Interviewer: The site on this cupin domain-containing protein from Desulfovibrionaceae mixes greasy side chains with charged ones and exposed backbone. How does a nanobody cover the first kind while satisfying the rest?

The target is: MAGQQDQSPHYAIAGRQSIVETPDVRVTLMTLAPGEATPWHSHSAITDTAFRLDGEVEVQAREPEEAIRLLPGEPCRMEPGRAHRVVNAGQTHCRFLLVQGVGPYDFLKV

The starting nanobody is: QVQLVETGGGLVQPGGSLKLSCAASGSISSFAYVGWYRQAPGKQRELVATMDTLFGASSEDSVKGRFTISRDNAKNTVYLQMNSLKPEDTAVYYCNADPGRIDEPDYWGQGTQVTVSS

In silico complex, binder last:
Amino acid sequence: MAGQQDQSPHYAIAGRQSIVETPDVRVTLMTLAPGEATPWHSHSAITDTAFRLDGEVEVQAREPEEAIRLLPGEPCRMEPGRAHRVVNAGQTHCRFLLVQGVGPYDFLKV
Amino acid sequence: QVQLVETGGGLVQPGGSLKLSCAASGSISSFAYVGWYRQAPGKQRELVATMDTLFGASSEDSVKGRFTISRDNAKNTVYLQMNSLKPEDTAVYYCNADPGRIDEPDYWGQGTQVTVSS
């Protein structure tokens, strides 16, 4: 915290690297800094499947309320219509792979 | 704490252009995600275009090549340039600013109506 060198405010860092993008499927590498989260959202047609790569990653969902700490190698799926977000649950940057499909993509902020 | 006010909506013919503005009452540079959403009657609010500090601007497929998001941090304003408008673009357009933090809510504007009809 002390010793930050830049002269401007940083935007919070939600790194996104597109790996695959087709009409039916998106695969994205996501990076979150400590304290960061994706927006709460849902999708009308696609399933979000998240895989932890490093750091502490938690998927939070509604109806029912769940908080799922991701384990390495295990998929966490959010079916169409279900509101969810991904949070950094740790004290270092975290990364997760987000696989979205199969079907037309939308992003419904809730 | 932050208030967002959209302007620039209106009635336009197909093929026309509009530029929407979203003025923020506080610093917009502190938000991880800024974006434009739209809601047509009977539909859910959907993402149109988003911008963050790492990847810059992107637009959804249905508007790609036609709509461009931009921002001016000095003016605390986010813009949506809308070209080649179609009747399907008719909706209320909302500005959203999200800190991207676990313990903070996002902020929404009141919306501005865009109507595309001949």

Designer: Take the mutations in turn, comparing each variant with the reference, the best design so far. Every structure and outcome here comes from computation, with no affinity measured. Numbering is sequential along each chain, without an antibody scheme.

Interviewer: First come I to G at position 28, in the binder's CDR1, and T to F at position 53, in CDR2. I28 has no steady contact, and T53 rests on target Y11. Worth it?

Designer: Probably, yes. A gain in binding is predicted, and this becomes the reference. The pose shifts, and F53 meets target I13, M30, T38, P39 and F107, with a backbone hydrogen bond to R16. G28 makes no steady contact. The ring plausibly fills a hydrophobic hollow, though this pair cannot separate the two effects.

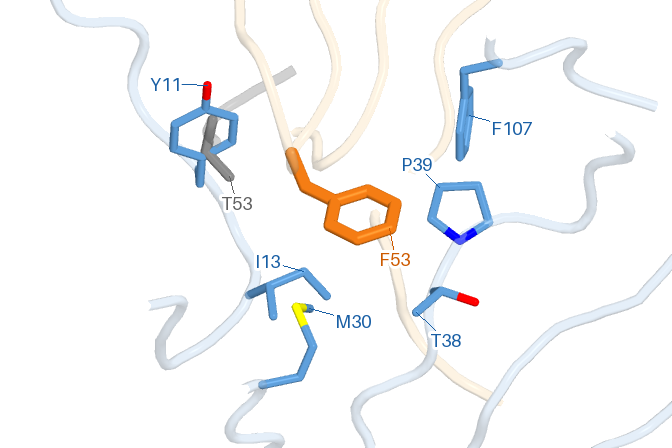
T to F at position 53 near target M30, P39 and F107, with the old side chain gray, the new orange and the target blue. In every panel, a dashed line is a polar contact in that particular model; the description keeps to bonds found in a majority of the models.

Interviewer: Does F to S at position 53, replacing that well-surrounded ring, make the binder stick better?

Designer: No, predicted binding worsens. The pose moves, and serine reaches only target Y11. With G28 still present, this suggests the ring itself matters.

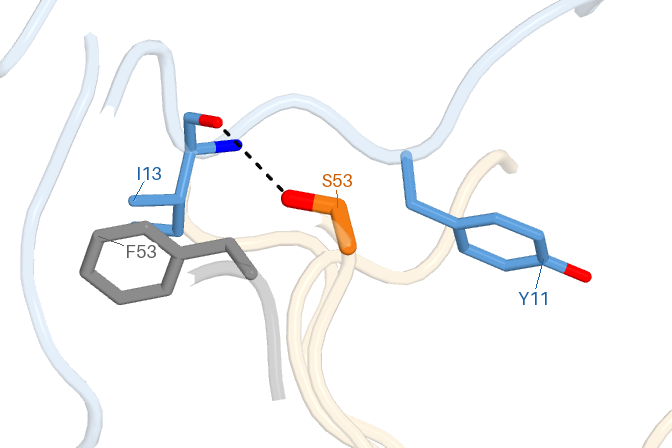
F to S at position 53, with target Y11 and I13.

Interviewer: Next is L to E at position 54. The leucine touches target M30 and Y105, and its backbone bonds to R16. Does association weaken or strengthen?

Designer: Neither, by prediction, so the reference stays. Glutamate only grazes target R16, L98, Q100 and F107. A charge near R16 might offset the lost packing, but no salt bridge appears.

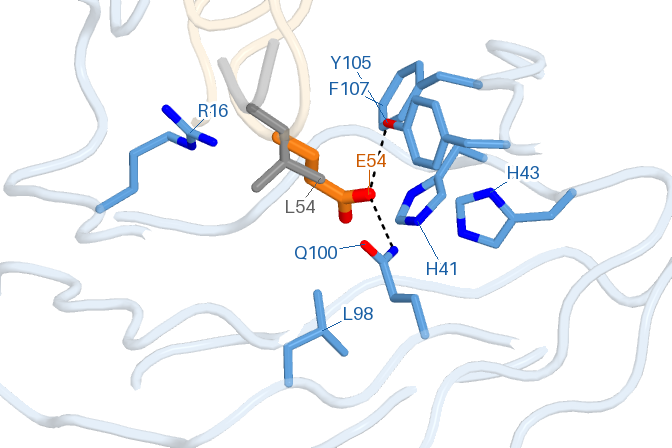
L to E at position 54, with target R16, L98, Q100 and F107.

Interviewer: Categorise I to N at position 102, in CDR3. The isoleucine lies against target G35, E36 and V87, with backbone hydrogen bonds to G35 and R85.

Designer: Strongly affinity-reducing, in the prediction, with no reliable pose. Asparagine is similar in size but polar, so it probably covers target V87 poorly.

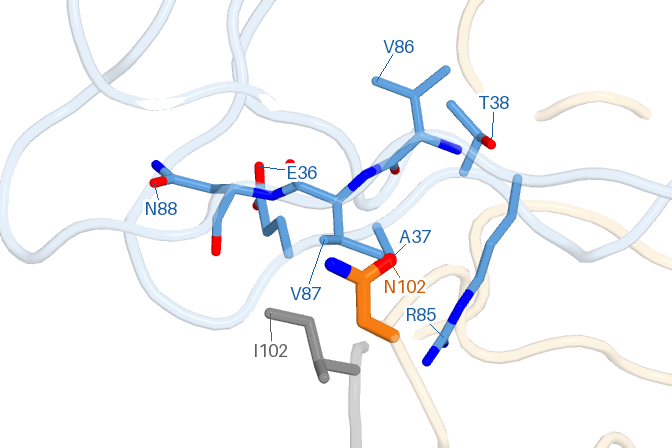
I to N at position 102, with target E36, R85 and V87.

Interviewer: Binder Y33, in CDR1, contacts target P39, F107 and K109. After Y to R at position 33, does the binder attach better?

Designer: No, it is predicted to attach far less well, and its placement becomes uncertain. Arginine presumably loses the ring's fit while bringing positive charge near target K109.

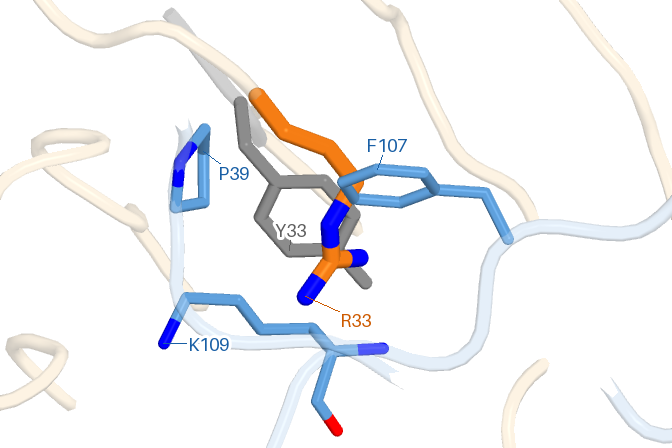
Y to R at position 33, with target P39, F107 and K109.

Interviewer: Binder D52, in CDR2, sits against target F107. Does D to F at position 52 favour binding or disfavour it?

Designer: It heavily disfavours modelled binding, leaving no trustworthy pose. An aromatic neighbour does not guarantee room for another ring, and the small aspartate may also help shape the loop.

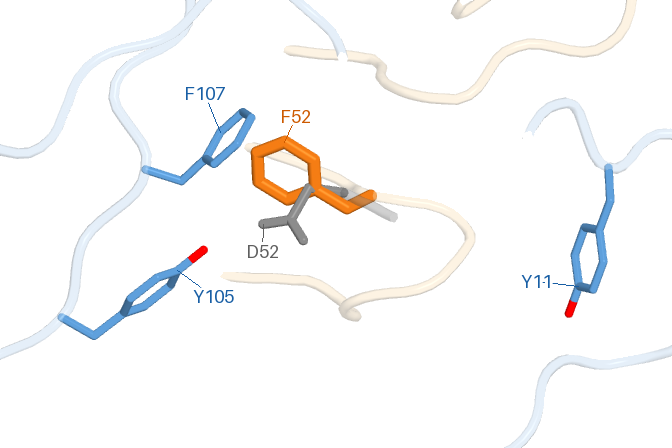
D to F at position 52, with target Y11, Y105 and F107.

Interviewer: Consider G to D at position 100 with I to K at position 102. G100 bonds backbone to backbone with target A37, and I102 covers target V87. Worth making?

Designer: Probably not; predicted binding falls steeply, and no dependable complex emerges. Either new charge could disturb this close backbone pairing, so neither takes the blame alone.

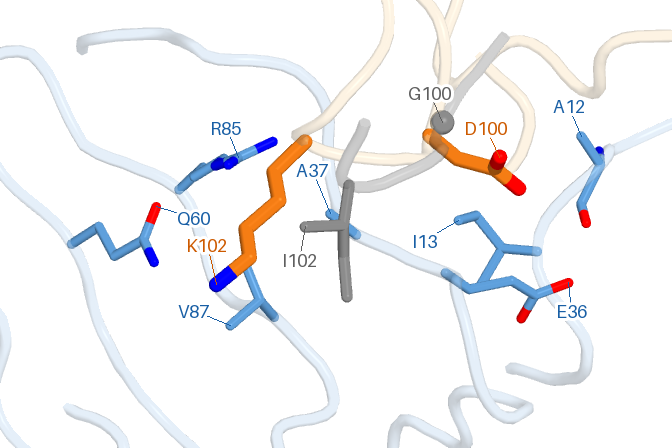
G to D at position 100 and I to K at position 102, with target A37, R85 and V87.

Interviewer: In CDR2, G56 makes a backbone hydrogen bond to target Y11. Does G to I at position 56 improve the grip?

Designer: Yes, predicted binding improves greatly, making this the reference. I56 lies against target R26 and Y105. Binder F53, L54 and F55 gain contacts with target L98, T28 and R16 respectively, though each gives up another. Isoleucine probably covers the tyrosine ring and arginine's hydrocarbon stem, which glycine cannot do.

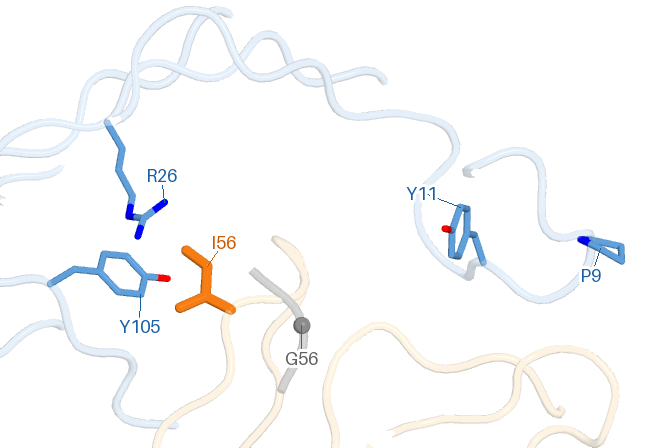
G to I at position 56, with target Y11, R26 and Y105.

Interviewer: Binder L54 now touches target T28 and M30. Does L to Y at position 54 strengthen or weaken association?

Designer: It weakens it sharply, by prediction. Tyrosine reaches target M30, L98 and Y105 and makes a backbone bond to R16, but binder S30 and A32 lose contacts with target A12, I13 and P39. The bulkier ring may lever CDR1 away.

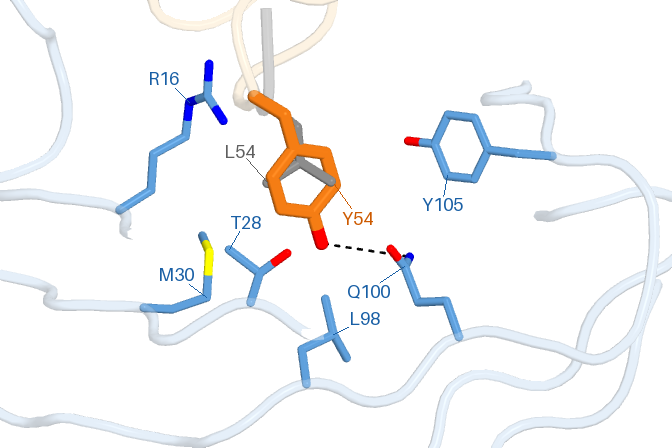
L to Y at position 54, with target R16, M30, L98 and Y105.

Interviewer: How would you classify I to R at position 102, where isoleucine still packs against target G35, E36 and V87?

Designer: As strongly affinity-reducing in the model, with no credible pose. Arginine is long and charged, probably a poor match for target V87 and the neighbouring positive R85.

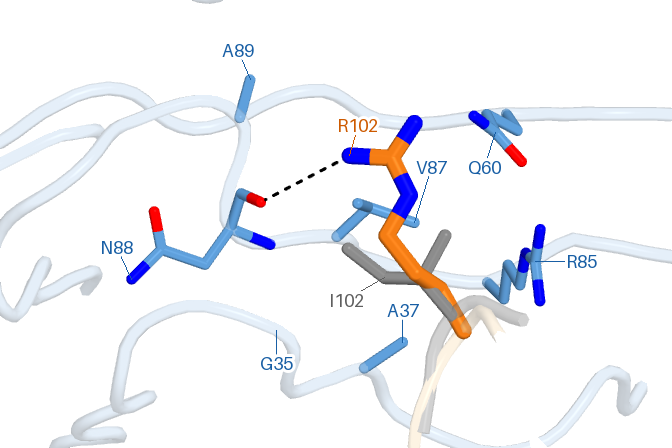
I to R at position 102, with target G35, R85 and V87.

Interviewer: Binder F53 currently contacts target M30, T38, P39, L98 and F107. Is attachment better after F to T at position 53, restoring the original residue?

Designer: No, it is expected to be much poorer. Threonine merely brushes target R16, P39 and F107. Like serine, it seems too small for the hollow, and this single reversal supports crediting phenylalanine for the earlier gain.

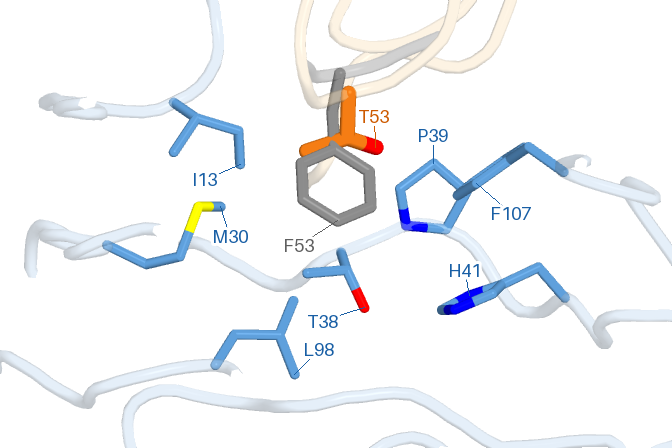
F to T at position 53, with target M30, P39, L98 and F107.

Interviewer: P99, in the binder's CDR3, hardly reaches target A12. Does P to L at position 99 favour binding?

Designer: It does in the prediction, and becomes the reference. Leucine also only skims target A12, so contacts don't explain the gain. Removing proline's constraint might let the loop settle.

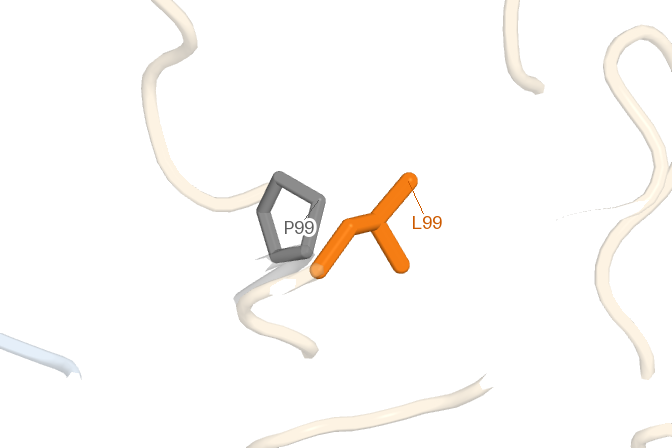
P to L at position 99, with no target residue close enough to draw.

Interviewer: What about G to L at position 100 with R to Y at position 101? G100 pairs with target A37's backbone, while R101 lightly touches target G35, A37 and R85. Worthwhile?

Designer: Probably not; a large loss is predicted, without a convincing pose. Both variants replacing G100 fare badly, hinting that a side chain is unwelcome there, but each carries a second mutation.

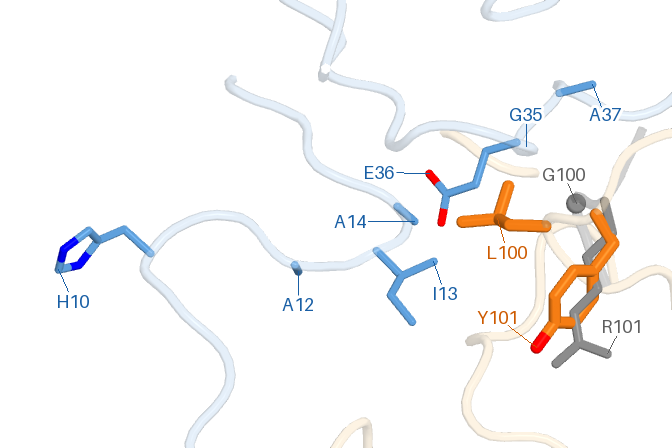
G to L at position 100 and R to Y at position 101, with target G35, E36 and A37.

Interviewer: Does Y to Q at position 33 make the binder stick better? The tyrosine still meets target P39, F107 and K109.

Designer: No, computed binding is far worse. Glutamine keeps those partners, but the backbone bonds from binder F53 to target R16 and binder I102 to target R85 disappear. A flat ring may brace the interface as flexible glutamine and arginine cannot.

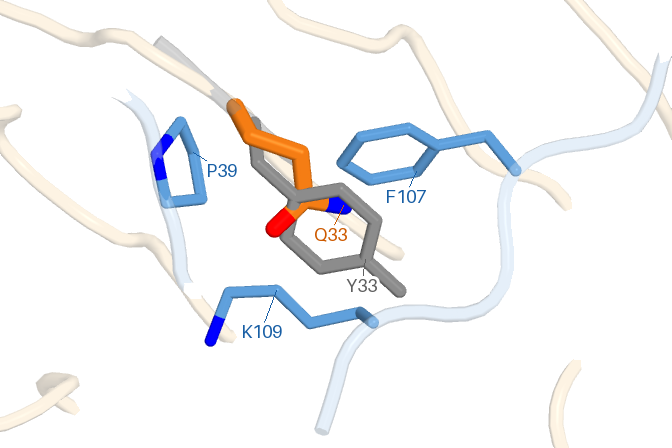
Y to Q at position 33, with target P39, F107 and K109.

Interviewer: With binder L99 in place, L54 still touches target T28 and M30. Does L to Y at position 54 now weaken or strengthen association?

Designer: It again weakens predicted binding. The pose shifts as tyrosine meets target M30, L98, Q100 and F107. Binder S30 leaves target Y11 and A12, and binder Y33 leaves target P39. Once more, extra bulk seems to cost CDR1 its hold.

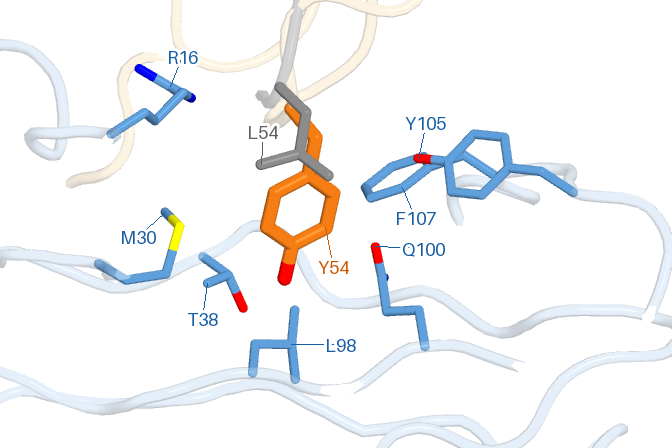
L to Y at position 54, with target M30, L98, Q100 and F107.

Interviewer: Categorise Y to F at position 33 with F to T at position 53. Both old rings touch target P39 and F107, and F53 also reaches target M30, T38, H41 and L98.

Designer: Affinity-reducing, as modelled. F33 retains tyrosine's partners, while T53 keeps its backbone bond to target R16 but packs only against P39 and F107. The emptied hollow is the likely cause, though the effect of losing the tyrosine hydroxyl isn't isolated.

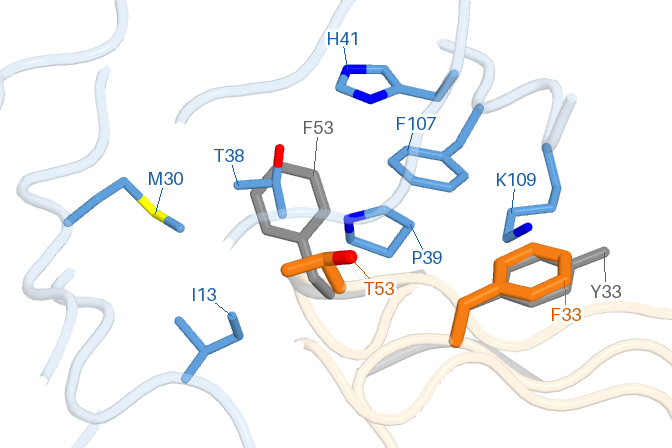
Y to F at position 33 and F to T at position 53, with target M30, P39, F107 and K109.

Interviewer: Take D to E at position 98 and I to T at position 102. D98 touches target P39 and forms a salt bridge with target K109, while I102 holds the patch around target V87. Does the binder attach better?

Designer: No, far less well, by prediction. E98 preserves aspartate's contacts. T102 keeps the backbone bond to target G35 but loses its packing and the bond to R85. That points toward threonine, consistent with the other polar replacements there, although glutamate may contribute.

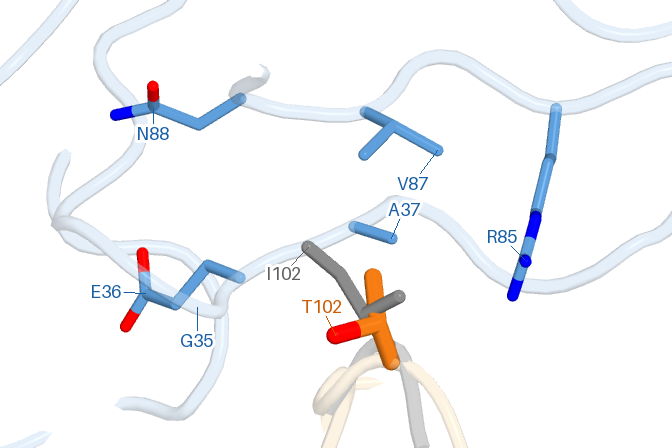
I to T at position 102, with target G35, E36, R85 and V87.

Interviewer: Binder F31, in CDR1, scarcely contacts target A12. Does F to R at position 31 favour or disfavour binding?

Designer: It strongly disfavours predicted binding. R31 gains a backbone bond to target A12, but the pose shifts, and binder S30 and A32 lose their hold on target Y11, A12 and I13. Phenylalanine may support the loop's shape despite touching so little.

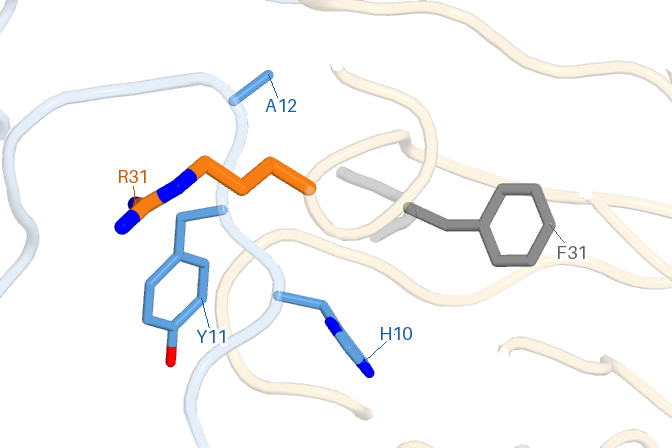
F to R at position 31, with target H10, Y11 and A12.

Interviewer: Which design comes out best overall?

Designer: The one carrying I to G at position 28, T to F at 53, G to I at 56 and P to L at 99. Its interface is confidently modelled, and it is predicted to bind far better than the start.

Its sequence is: QVQLVETGGGLVQPGGSLKLSCAASGSGSSFAYVGWYRQAPGKQRELVATMDFLFIASSEDSVKGRFTISRDNAKNTVYLQMNSLKPEDTAVYYCNADLGRIDEPDYWGQGTQVTVSS

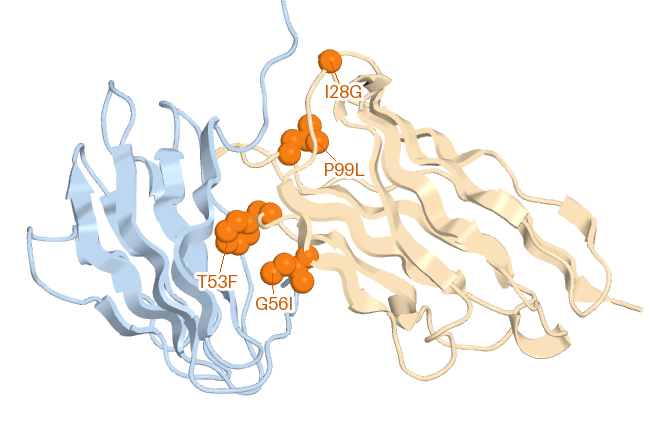
The whole final complex, with the target pale blue, the binder pale orange and side chains differing from the start as orange spheres.

Interviewer: So what does this target want from a binder?

Designer: The predictions favour well-fitted hydrophobic side chains: F53 in the hollow around target M30, P39 and F107, I56 against target R26 and Y105, and I102 on target V87. They prefer tyrosine at binder position 33 and leucine over proline at 99. The best design also keeps backbone pairing from G100 and I102 to target A37 and G35, and salt bridges from D98 and D106 to target K109, although those aren't tested in isolation.

On the binder, they argue against small polar residues at 53, polar or charged ones at 102, flexible replacements at 33, arginine at 31, and rings at 52 or 54. A new contact appears to help only when the neighbouring loops keep their hold.